# Nanobody substitutions against a DUF1330 protein

The site on this DUF1330 domain-containing protein from Pelistega ratti posed a problem of mixed chemistry. Its largely helical surface set leucine, valine and alanine beside lysine, arginine and aspartate, so a binder had to cover nonpolar groups while accommodating charges of both signs.

Target sequence: MAAYIVMHIEVSNPAQYEQYKVLSSLAMKAHDAKILVRGGEEIVLEGESLKRTVIMEFPSVKAAQSFYHSSQYRRARNVREGAAKVDMCIIQGI

Starting nanobody (VHH) sequence: EVQLQASGGGLVQAGGSLRLSCAASGSLPSDAILAWYRQSPGKERELVAKSVEGKTTYADSVKGRFTISNDAAKNTVDLQMNSLKPEDTAVYYCNADYVATLGGLPHAYDVWGQGTQVTVSS

Modelled complex:
């Protein structure tokens, strides 16, 4: 059953964040992540804006965990330091 | 930046075998994404096989018939193709995606070899 990484990001340094996006794309390719949403237009129906949203699909929770803790994504996370406020989780799909 | 050179293509009868080789101009990091893609006339380029740190992934159409392997000492990435079918006819490309440090900062590289033609006759 598929699992999902859901991210909500408030970008404070766009130039630095662009470097993160390059490295994270490589990590996504290495771990068979399927990008479903990457900063798409938000239509707020209730509550407050979730800012920038990224949703990635993985074959399993274990695969999503391997992606997050991988050397490829760790390098991306390091580059992101200080450039954005990130809320990020893994959600089991049905 | 590493450069890739693909070789080993040719004409082969259905049921035959070929071994493609991709030579890199220098060492690639151990976590590089190594891949073979193919493109038939009028179609999109498609992934055939991928290797990342020993984990391999294959297109369903080639699973059980093709094997990707790399030799870090020789800087090569090979694609062994067995039980070839006419629908395997395509230009085959090797690809490497990796991170290397330039000026103290990490940089991502996406490099492609020139294609090698594989033609499988019935």
């Amino acid at each position: 059953m598929a699992a999902y990484i859901v991210m909500h990001i408030e970008v404070s340094n766009p130039a630095q964040y662009e470097q993160y996006k390059v490295l994270s794309s490589l990590a996504m390719k290495a771990h068979d992540a399927k990008i479903l949403v990457r900063g798409g237009e938000e239509i707020v129906l209730e509550g407050e804006s979730l800012k920038r949203t990224v949703i990635m699909e993985f074959p399993s929770v274990k695969a999503a965990q391997s992606f997050y803790h991988s050397s490829q994504y760790r390098r991306a996370r390091n580059v992101r330091e200080g450039a954005a406020k990130v809320d990020m989780c893994i959600i089991q799909g049905i | 930046e590493v450069q890739l050179q693909a070789s080993g293509g040719g004409l082969v009868q259905a049921g035959g075998s070929l071994r493609l080789s991709c030579a890199a101009s220098g060492s690639l990091p151990s976590d590089a994404i190594l891949a073979w893609y193919r493109q038939s006339p009028g179609k999109e380029r498609e992934l055939v096989a991928k290797s990342v740190e020993g984990k391999t992934t294959y297109a369903d159409s080639v699973k059980g018939r093709f094997t990707i392997s790399n030799d870090a000492a020789k800087n090569t990435v090979d694609l062994q193709m067995n039980s070839l079918k006419p629908e395997d006819t395509a230009v085959y490309y090797c690809n490497a995606d990796y991170v290397a440090t330039l000026g103290g900062l990490p940089h991502a590289y996406d490099v492609w070899g020139q294609g090698t033609q594989v033609t499988v006759s019935s």

Residues are numbered sequentially along each chain, not by an antibody numbering scheme. Nothing was measured in the lab: every structure and every effect on binding was a computed prediction. Each design was made from the current lead, initially the starting nanobody, and compared with it. Substitutions were carried forward only when a design became the lead.

## I33L

I33L altered a CDR1 residue that lay against the target's L26, K29 and A30. Where this substitution was made, the binder's predicted affinity slipped. Leucine still reached K29 and A30 but lost L26. The two side chains are isomers, so the position of the branch probably mattered more than hydrophobicity.

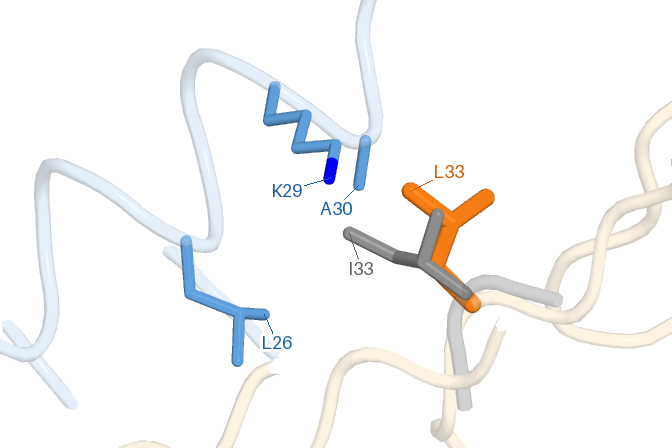
I33L beside the target's L26, K29 and A30, with the old side chain in gray, the new one in orange and target residues in blue. The close-ups each come from a single predicted structure, whose polar contacts are dashed; some don't hold up in repeat predictions, and the text doesn't count them.

## D31V

D31V replaced a CDR1 aspartate that hydrogen-bonded to the target's S71 and formed a salt bridge with its R75. Following the substitution, the complex showed essentially unchanged binding in the model. Valine rested against the target's Q72 and R75, and the binder's E53 gained a hydrogen bond to Q72. Other contacts came and went, and the gains may have offset the lost salt bridge.

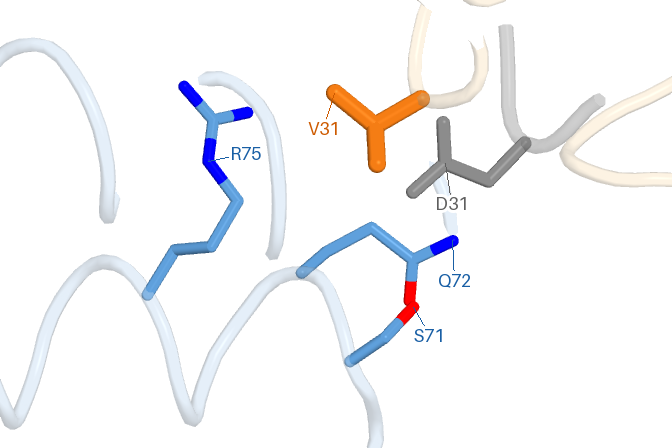
D31V with the target's S71, Q72 and R75.

## D31V and I33V

This design paired D31V with I33V, changing the binder's contacts with both the target's S71 and R75 and its L26, K29 and A30. When introduced together, the two were predicted to impair binding severely. No reliable bound arrangement emerged. Since D31V alone had been tolerated, shortening I33 was the likely cost, by itself or in combination.

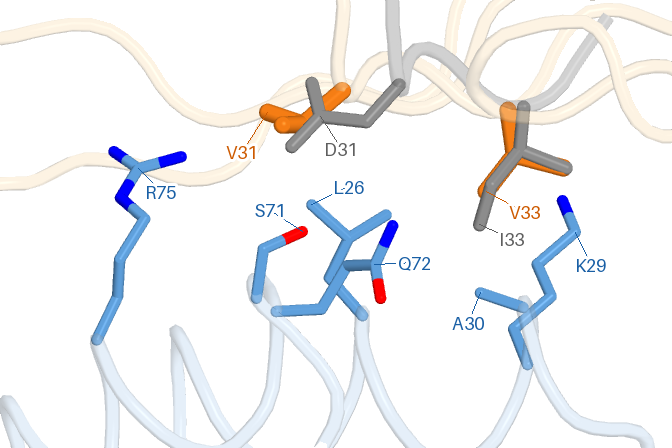
D31V and I33V with the target's L26, K29, A30, S71, Q72 and R75.

## D31S and I33V

D31S put a small polar residue in place of the aspartate that paired with the target's R75, while I33V again trimmed the side chain over its L26, K29 and A30. In this variant, the modelled interaction was greatly weakened. The binder could not be placed with confidence, suggesting that serine compensated for the shorter residue 33 no better than valine had.

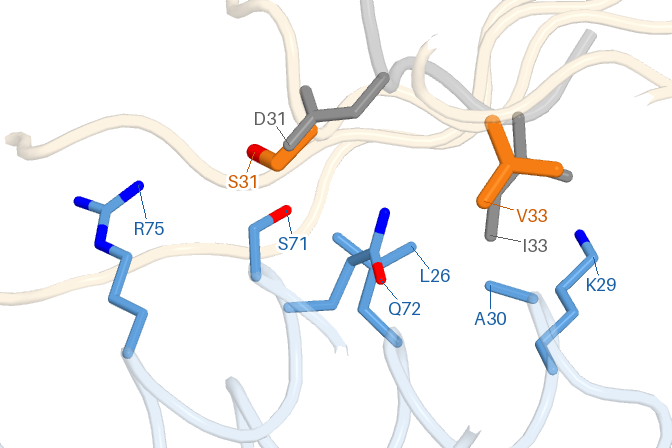
D31S and I33V with the target's L26, K29, A30, S71, Q72 and R75.

## V52H and K55N

Both substitutions fell in CDR2, where V52 touched the target's A30 and K55 formed a salt bridge with its D32. Scoring the pair suggested poorer binding. H52 kept the A30 contact and added a hydrogen bond to the target's Q72, while N55 had no stable partner. The lost charge pair may have outweighed the new bond, though neither substitution was tested alone.

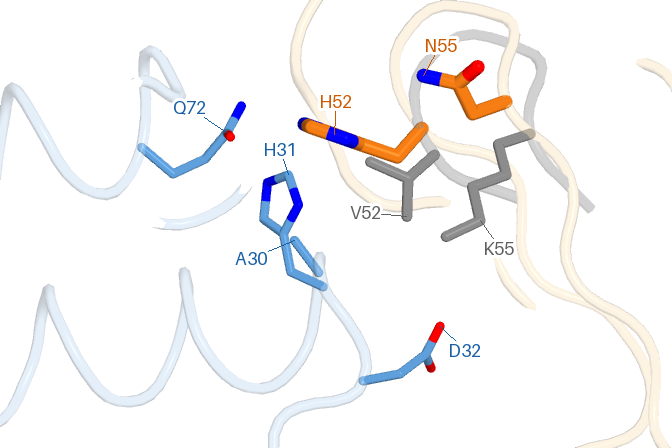
V52H and K55N with the target's A30, H31, D32 and Q72.

## D31T and V52H

D31T removed the carboxylate that engaged the target's S71 and R75, and V52H enlarged the side chain on its A30. Where both were made, predicted affinity fell steeply. The model offered no dependable complex. Histidine at 52 had now appeared in two weaker designs, but its share of the loss remained uncertain.

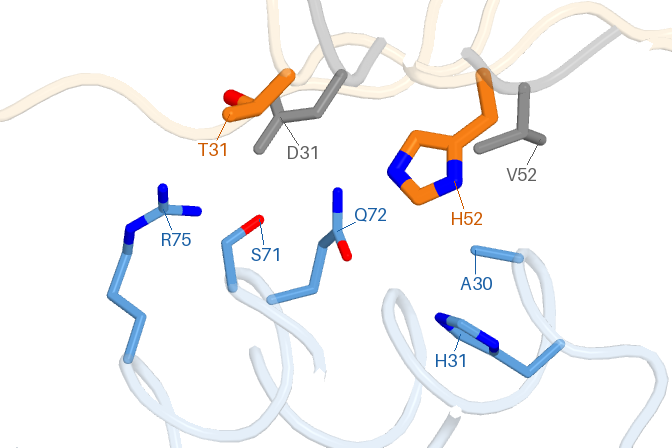
D31T and V52H with the target's A30, H31, S71, Q72 and R75.

## A32G

A32G removed the methyl group of a CDR1 residue that had no lasting contact with the target. Following this substitution, the complex showed improved predicted binding, and the design became the current lead. Glycine made no steady contact either, and the binder's D31 lost its hydrogen bond to the target's S71. The contacts did not explain the gain, though glycine's backbone freedom may have let the loop settle better.

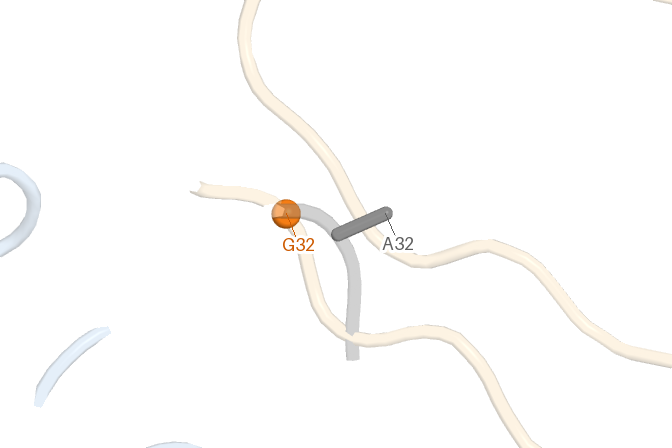
A32G, with no target residue near enough to be drawn.

## D97F

D97F replaced a CDR3 aspartate that touched the target's L26 and formed a salt bridge with its K29. When introduced into the lead, it had no appreciable effect on computed binding. The ring lay against L26 and K29, while the binder's V99 and L105 picked up the target's V22 and Q19, respectively. Lysine has a long hydrocarbon stem, and packing there plausibly made up for the missing charge pair.

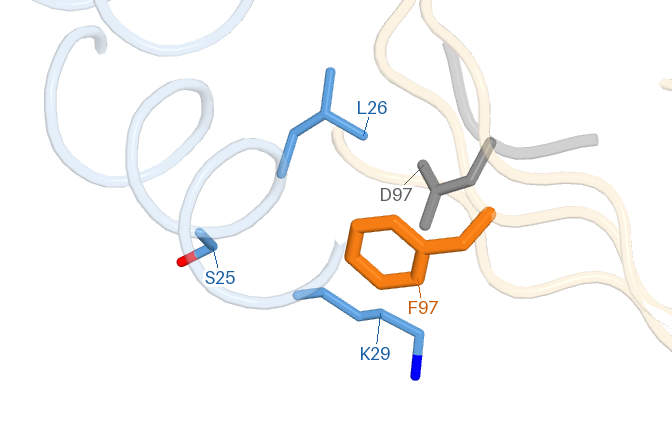
D97F with the target's S25, L26 and K29.

## I33V and D97F

This design combined I33V and D97F, at two positions that both touched the target's L26 and K29. In the double variant, the predicted interaction was strengthened, making it the current lead, with A32G retained.

V33 kept the target's K29 and A30 but released L26, while F97 spread across S25, L26 and K29. The binder's framework residue Y37 gained a hydrogen bond to K29, although K50 lost its bond to that residue's backbone. Because D97F alone had been neutral, I33V made the difference in this setting, perhaps by leaving room for the ring.

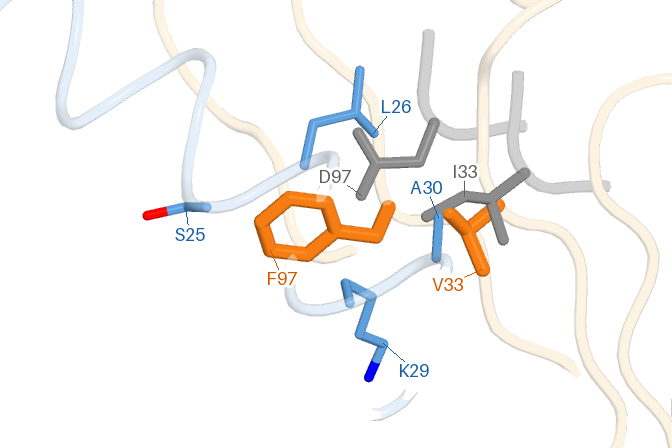
I33V and D97F with the target's S25, L26, K29 and A30.

## V33W and V99L

V33W enlarged the residue on the target's K29 and A30, and V99L lengthened the CDR3 residue on its V22, L23 and L26. Scoring this design suggested much poorer binding. No convincing bound structure was found. Crowding against the helix was a plausible cause, but either substitution could have been responsible.

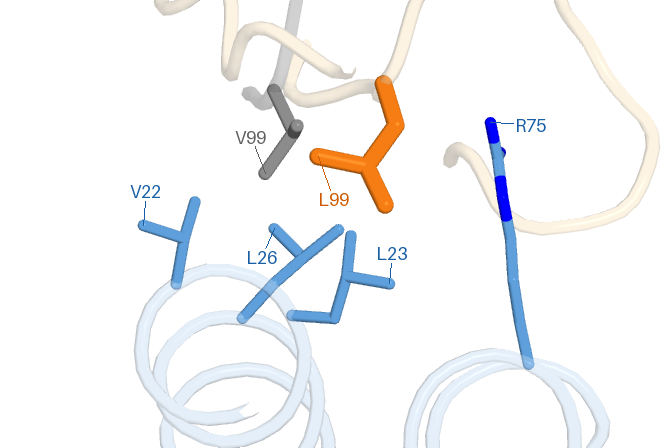
V99L with the target's V22, L23, L26 and R75.

## V33E

V33E put a negative charge where valine had met the target's K29 and A30. Where it was made, the binder's expected affinity dropped sharply. The model could not settle on a complex. Despite the nearby lysine, this spot seemed to need compact nonpolar packing, and burying a carboxylate there was probably costly.

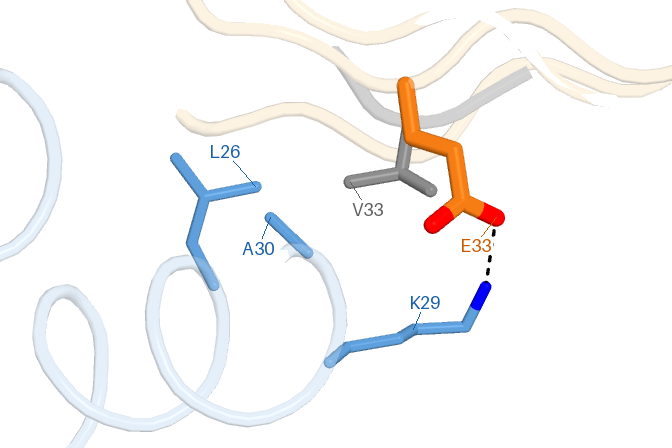
V33E with the target's L26, K29 and A30.

## F97L

F97L exchanged the ring covering the target's S25, L26 and K29 for a smaller aliphatic group. Following the exchange, the complex showed greatly impaired binding in the prediction. Leucine kept L26 and K29 but missed S25, and the binder shifted, with its V33 and Y37 both losing the target's K29. Hydrophobicity alone apparently could not replace the broad, flat ring next to V33.

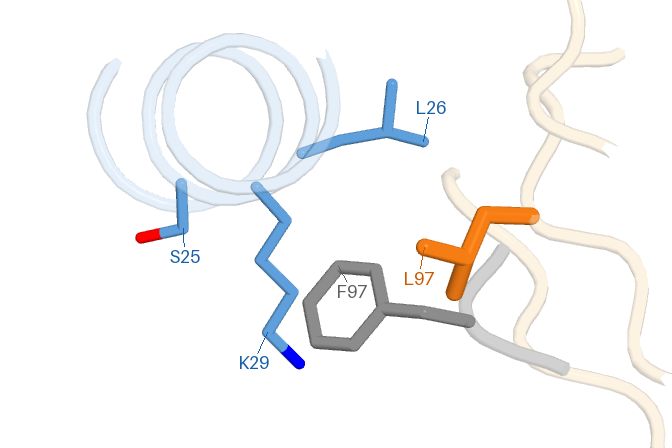
F97L with the target's S25, L26 and K29.

## F97H

F97H placed a smaller, more polar ring where phenylalanine had covered the target's S25, L26 and K29. When introduced into the lead, it was predicted to impair binding heavily. Histidine, like leucine, touched only L26 and K29. With valine at 33, position 97 seemed to need both the size and the nonpolar face of phenylalanine.

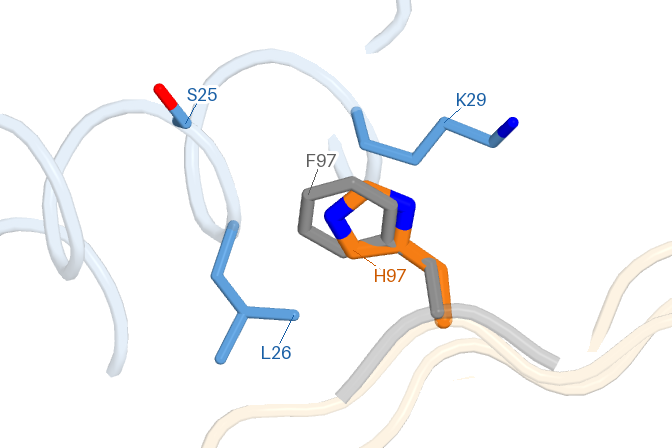
F97H with the target's S25, L26 and K29.

## K50S and A108G

K50S shortened a CDR2 lysine that hydrogen-bonded to the backbone of the target's A30 and formed a salt bridge with its D32. A108G trimmed a CDR3 residue that only grazed the target's V22. In this variant, the computed interaction was weakened. S50 made no stable contact, while G108 still brushed V22. Losing the lysine's bonds was the likelier cause, although the two effects were not separated.

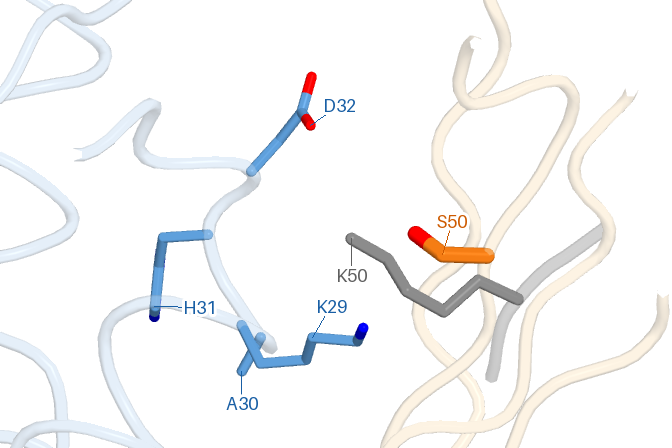
K50S with the target's K29, A30, H31 and D32.

## D31E

D31E lengthened the acidic side chain that formed a salt bridge with the target's R75. Scoring it suggested little change in binding. Glutamate lay against R75 without forming the bridge, another sign that this charge pair contributed little on balance.

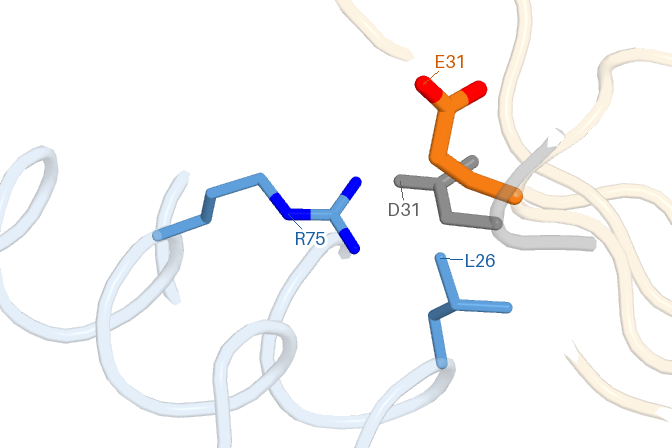
D31E with the target's L26 and R75.

## D31K and N95P

D31K reversed the charge paired with the target's R75, and N95P put proline at a CDR3 position in only slight contact with its K29. Where the two were made, predicted affinity plunged. No trustworthy docking resulted. Lysine could have repelled R75, or proline could have distorted the base of CDR3, and the design did not distinguish between these.

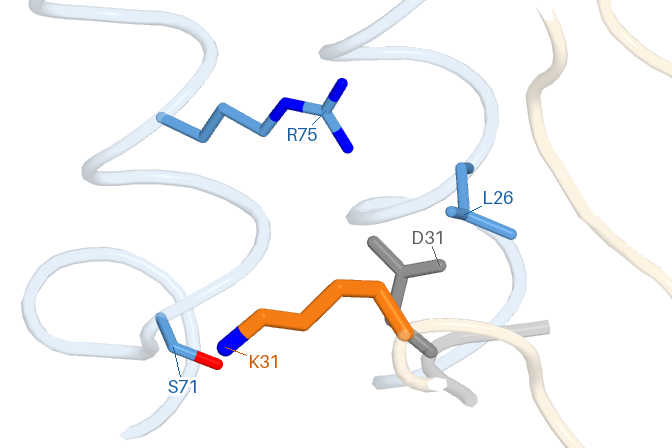
D31K with the target's L26, S71 and R75.

## P106Q

P106Q replaced a CDR3 proline that rested on the target's Q19. Following the substitution, modelled binding was about the same. Q106 hydrogen-bonded to Q19 through its backbone and also to the target's R75, and the binder's N95 bonded to the target's K29. These bonds may have done little more than replace bonds to water.

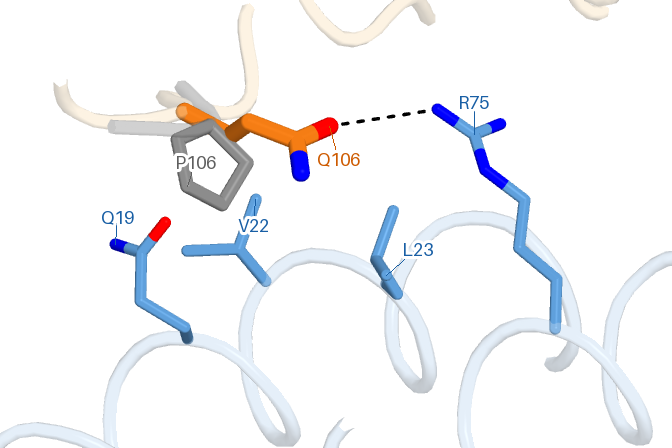
P106Q with the target's Q19, V22, L23 and R75.

## D31M

D31M swapped the aspartate paired with the target's R75 for a flexible, uncharged side chain. When introduced into the lead, it left predicted binding largely unaffected. Methionine lay against R75, and the binder's E53 took over the salt bridge, which may have cushioned the change.

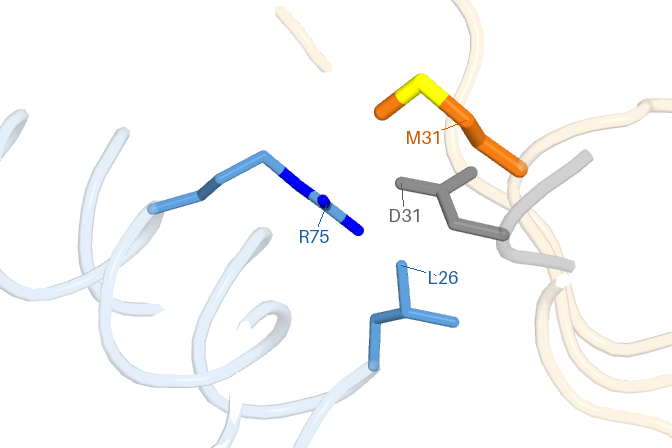
D31M with the target's L26 and R75.

## P106L

P106L put a larger hydrophobic residue in place of the proline on the target's Q19. In this variant, the predicted interaction was strengthened, and the design became the current lead. L106 made a backbone hydrogen bond to Q19 and packed against the target's V22 and L23, while the binder's V99 gave up L23 and its N95 bonded to the target's K29. Glutamine had brought both of those hydrogen bonds without a gain, so the nonpolar packing was the likely advantage.

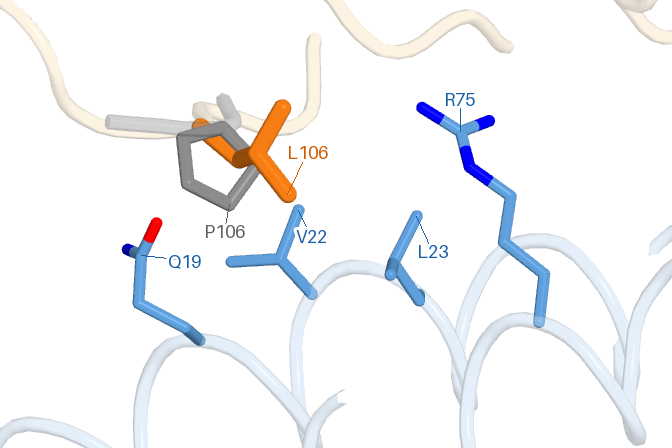
P106L with the target's Q19, V22, L23 and R75.

## The design with A32G, I33V, D97F and P106L

This was the best design overall. Its predicted binding was far better than that of the starting nanobody, and its interface was modelled with confidence.

Final sequence: EVQLQASGGGLVQAGGSLRLSCAASGSLPSDGVLAWYRQSPGKERELVAKSVEGKTTYADSVKGRFTISNDAAKNTVDLQMNSLKPEDTAVYYCNAFYVATLGGLLHAYDVWGQGTQVTVSS

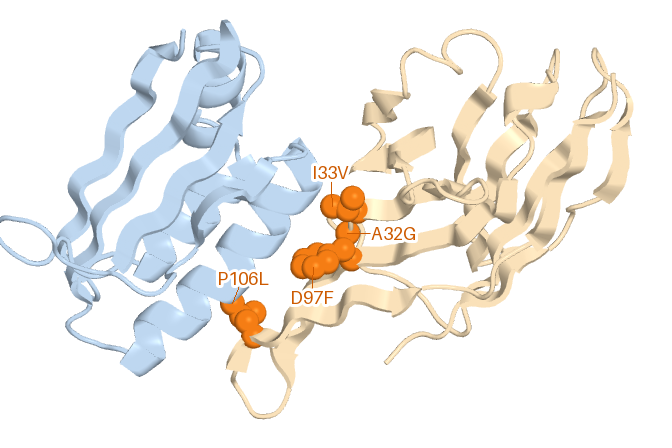
The whole final complex, with the target in pale blue, the binder in pale orange and the side chains that differ from the start as orange spheres.

## What the target wants from a binder

The predictions favored nonpolar coverage of the target's helix from Q19 to A30. On the binder, that meant phenylalanine at 97 over the target's S25, L26 and K29, paired with a compact valine at 33 on K29 and A30. Leucine at 106 and valine at 99 extended the coverage across the target's V22, L23 and L26, and glycine was preferred to alanine at binder position 32.

Polar contacts completed the modelled interface: the binder's Y37 and N95 hydrogen-bonded to the target's K29, and its K50, probably worth keeping, paired with the target's D32. Binder position 31 was permissive, accepting valine, glutamate or methionine as single substitutions.

The predictions argued against leucine or glutamate at 33, leucine or histidine at 97, and valine at 33 in designs that lacked F97. Tryptophan at 33, leucine at 99, histidine at 52, lysine at 31, proline at 95 and removal of either CDR2 lysine, K50 or K55, appeared only in weaker double variants, so they warranted caution without being individually shown to be at fault.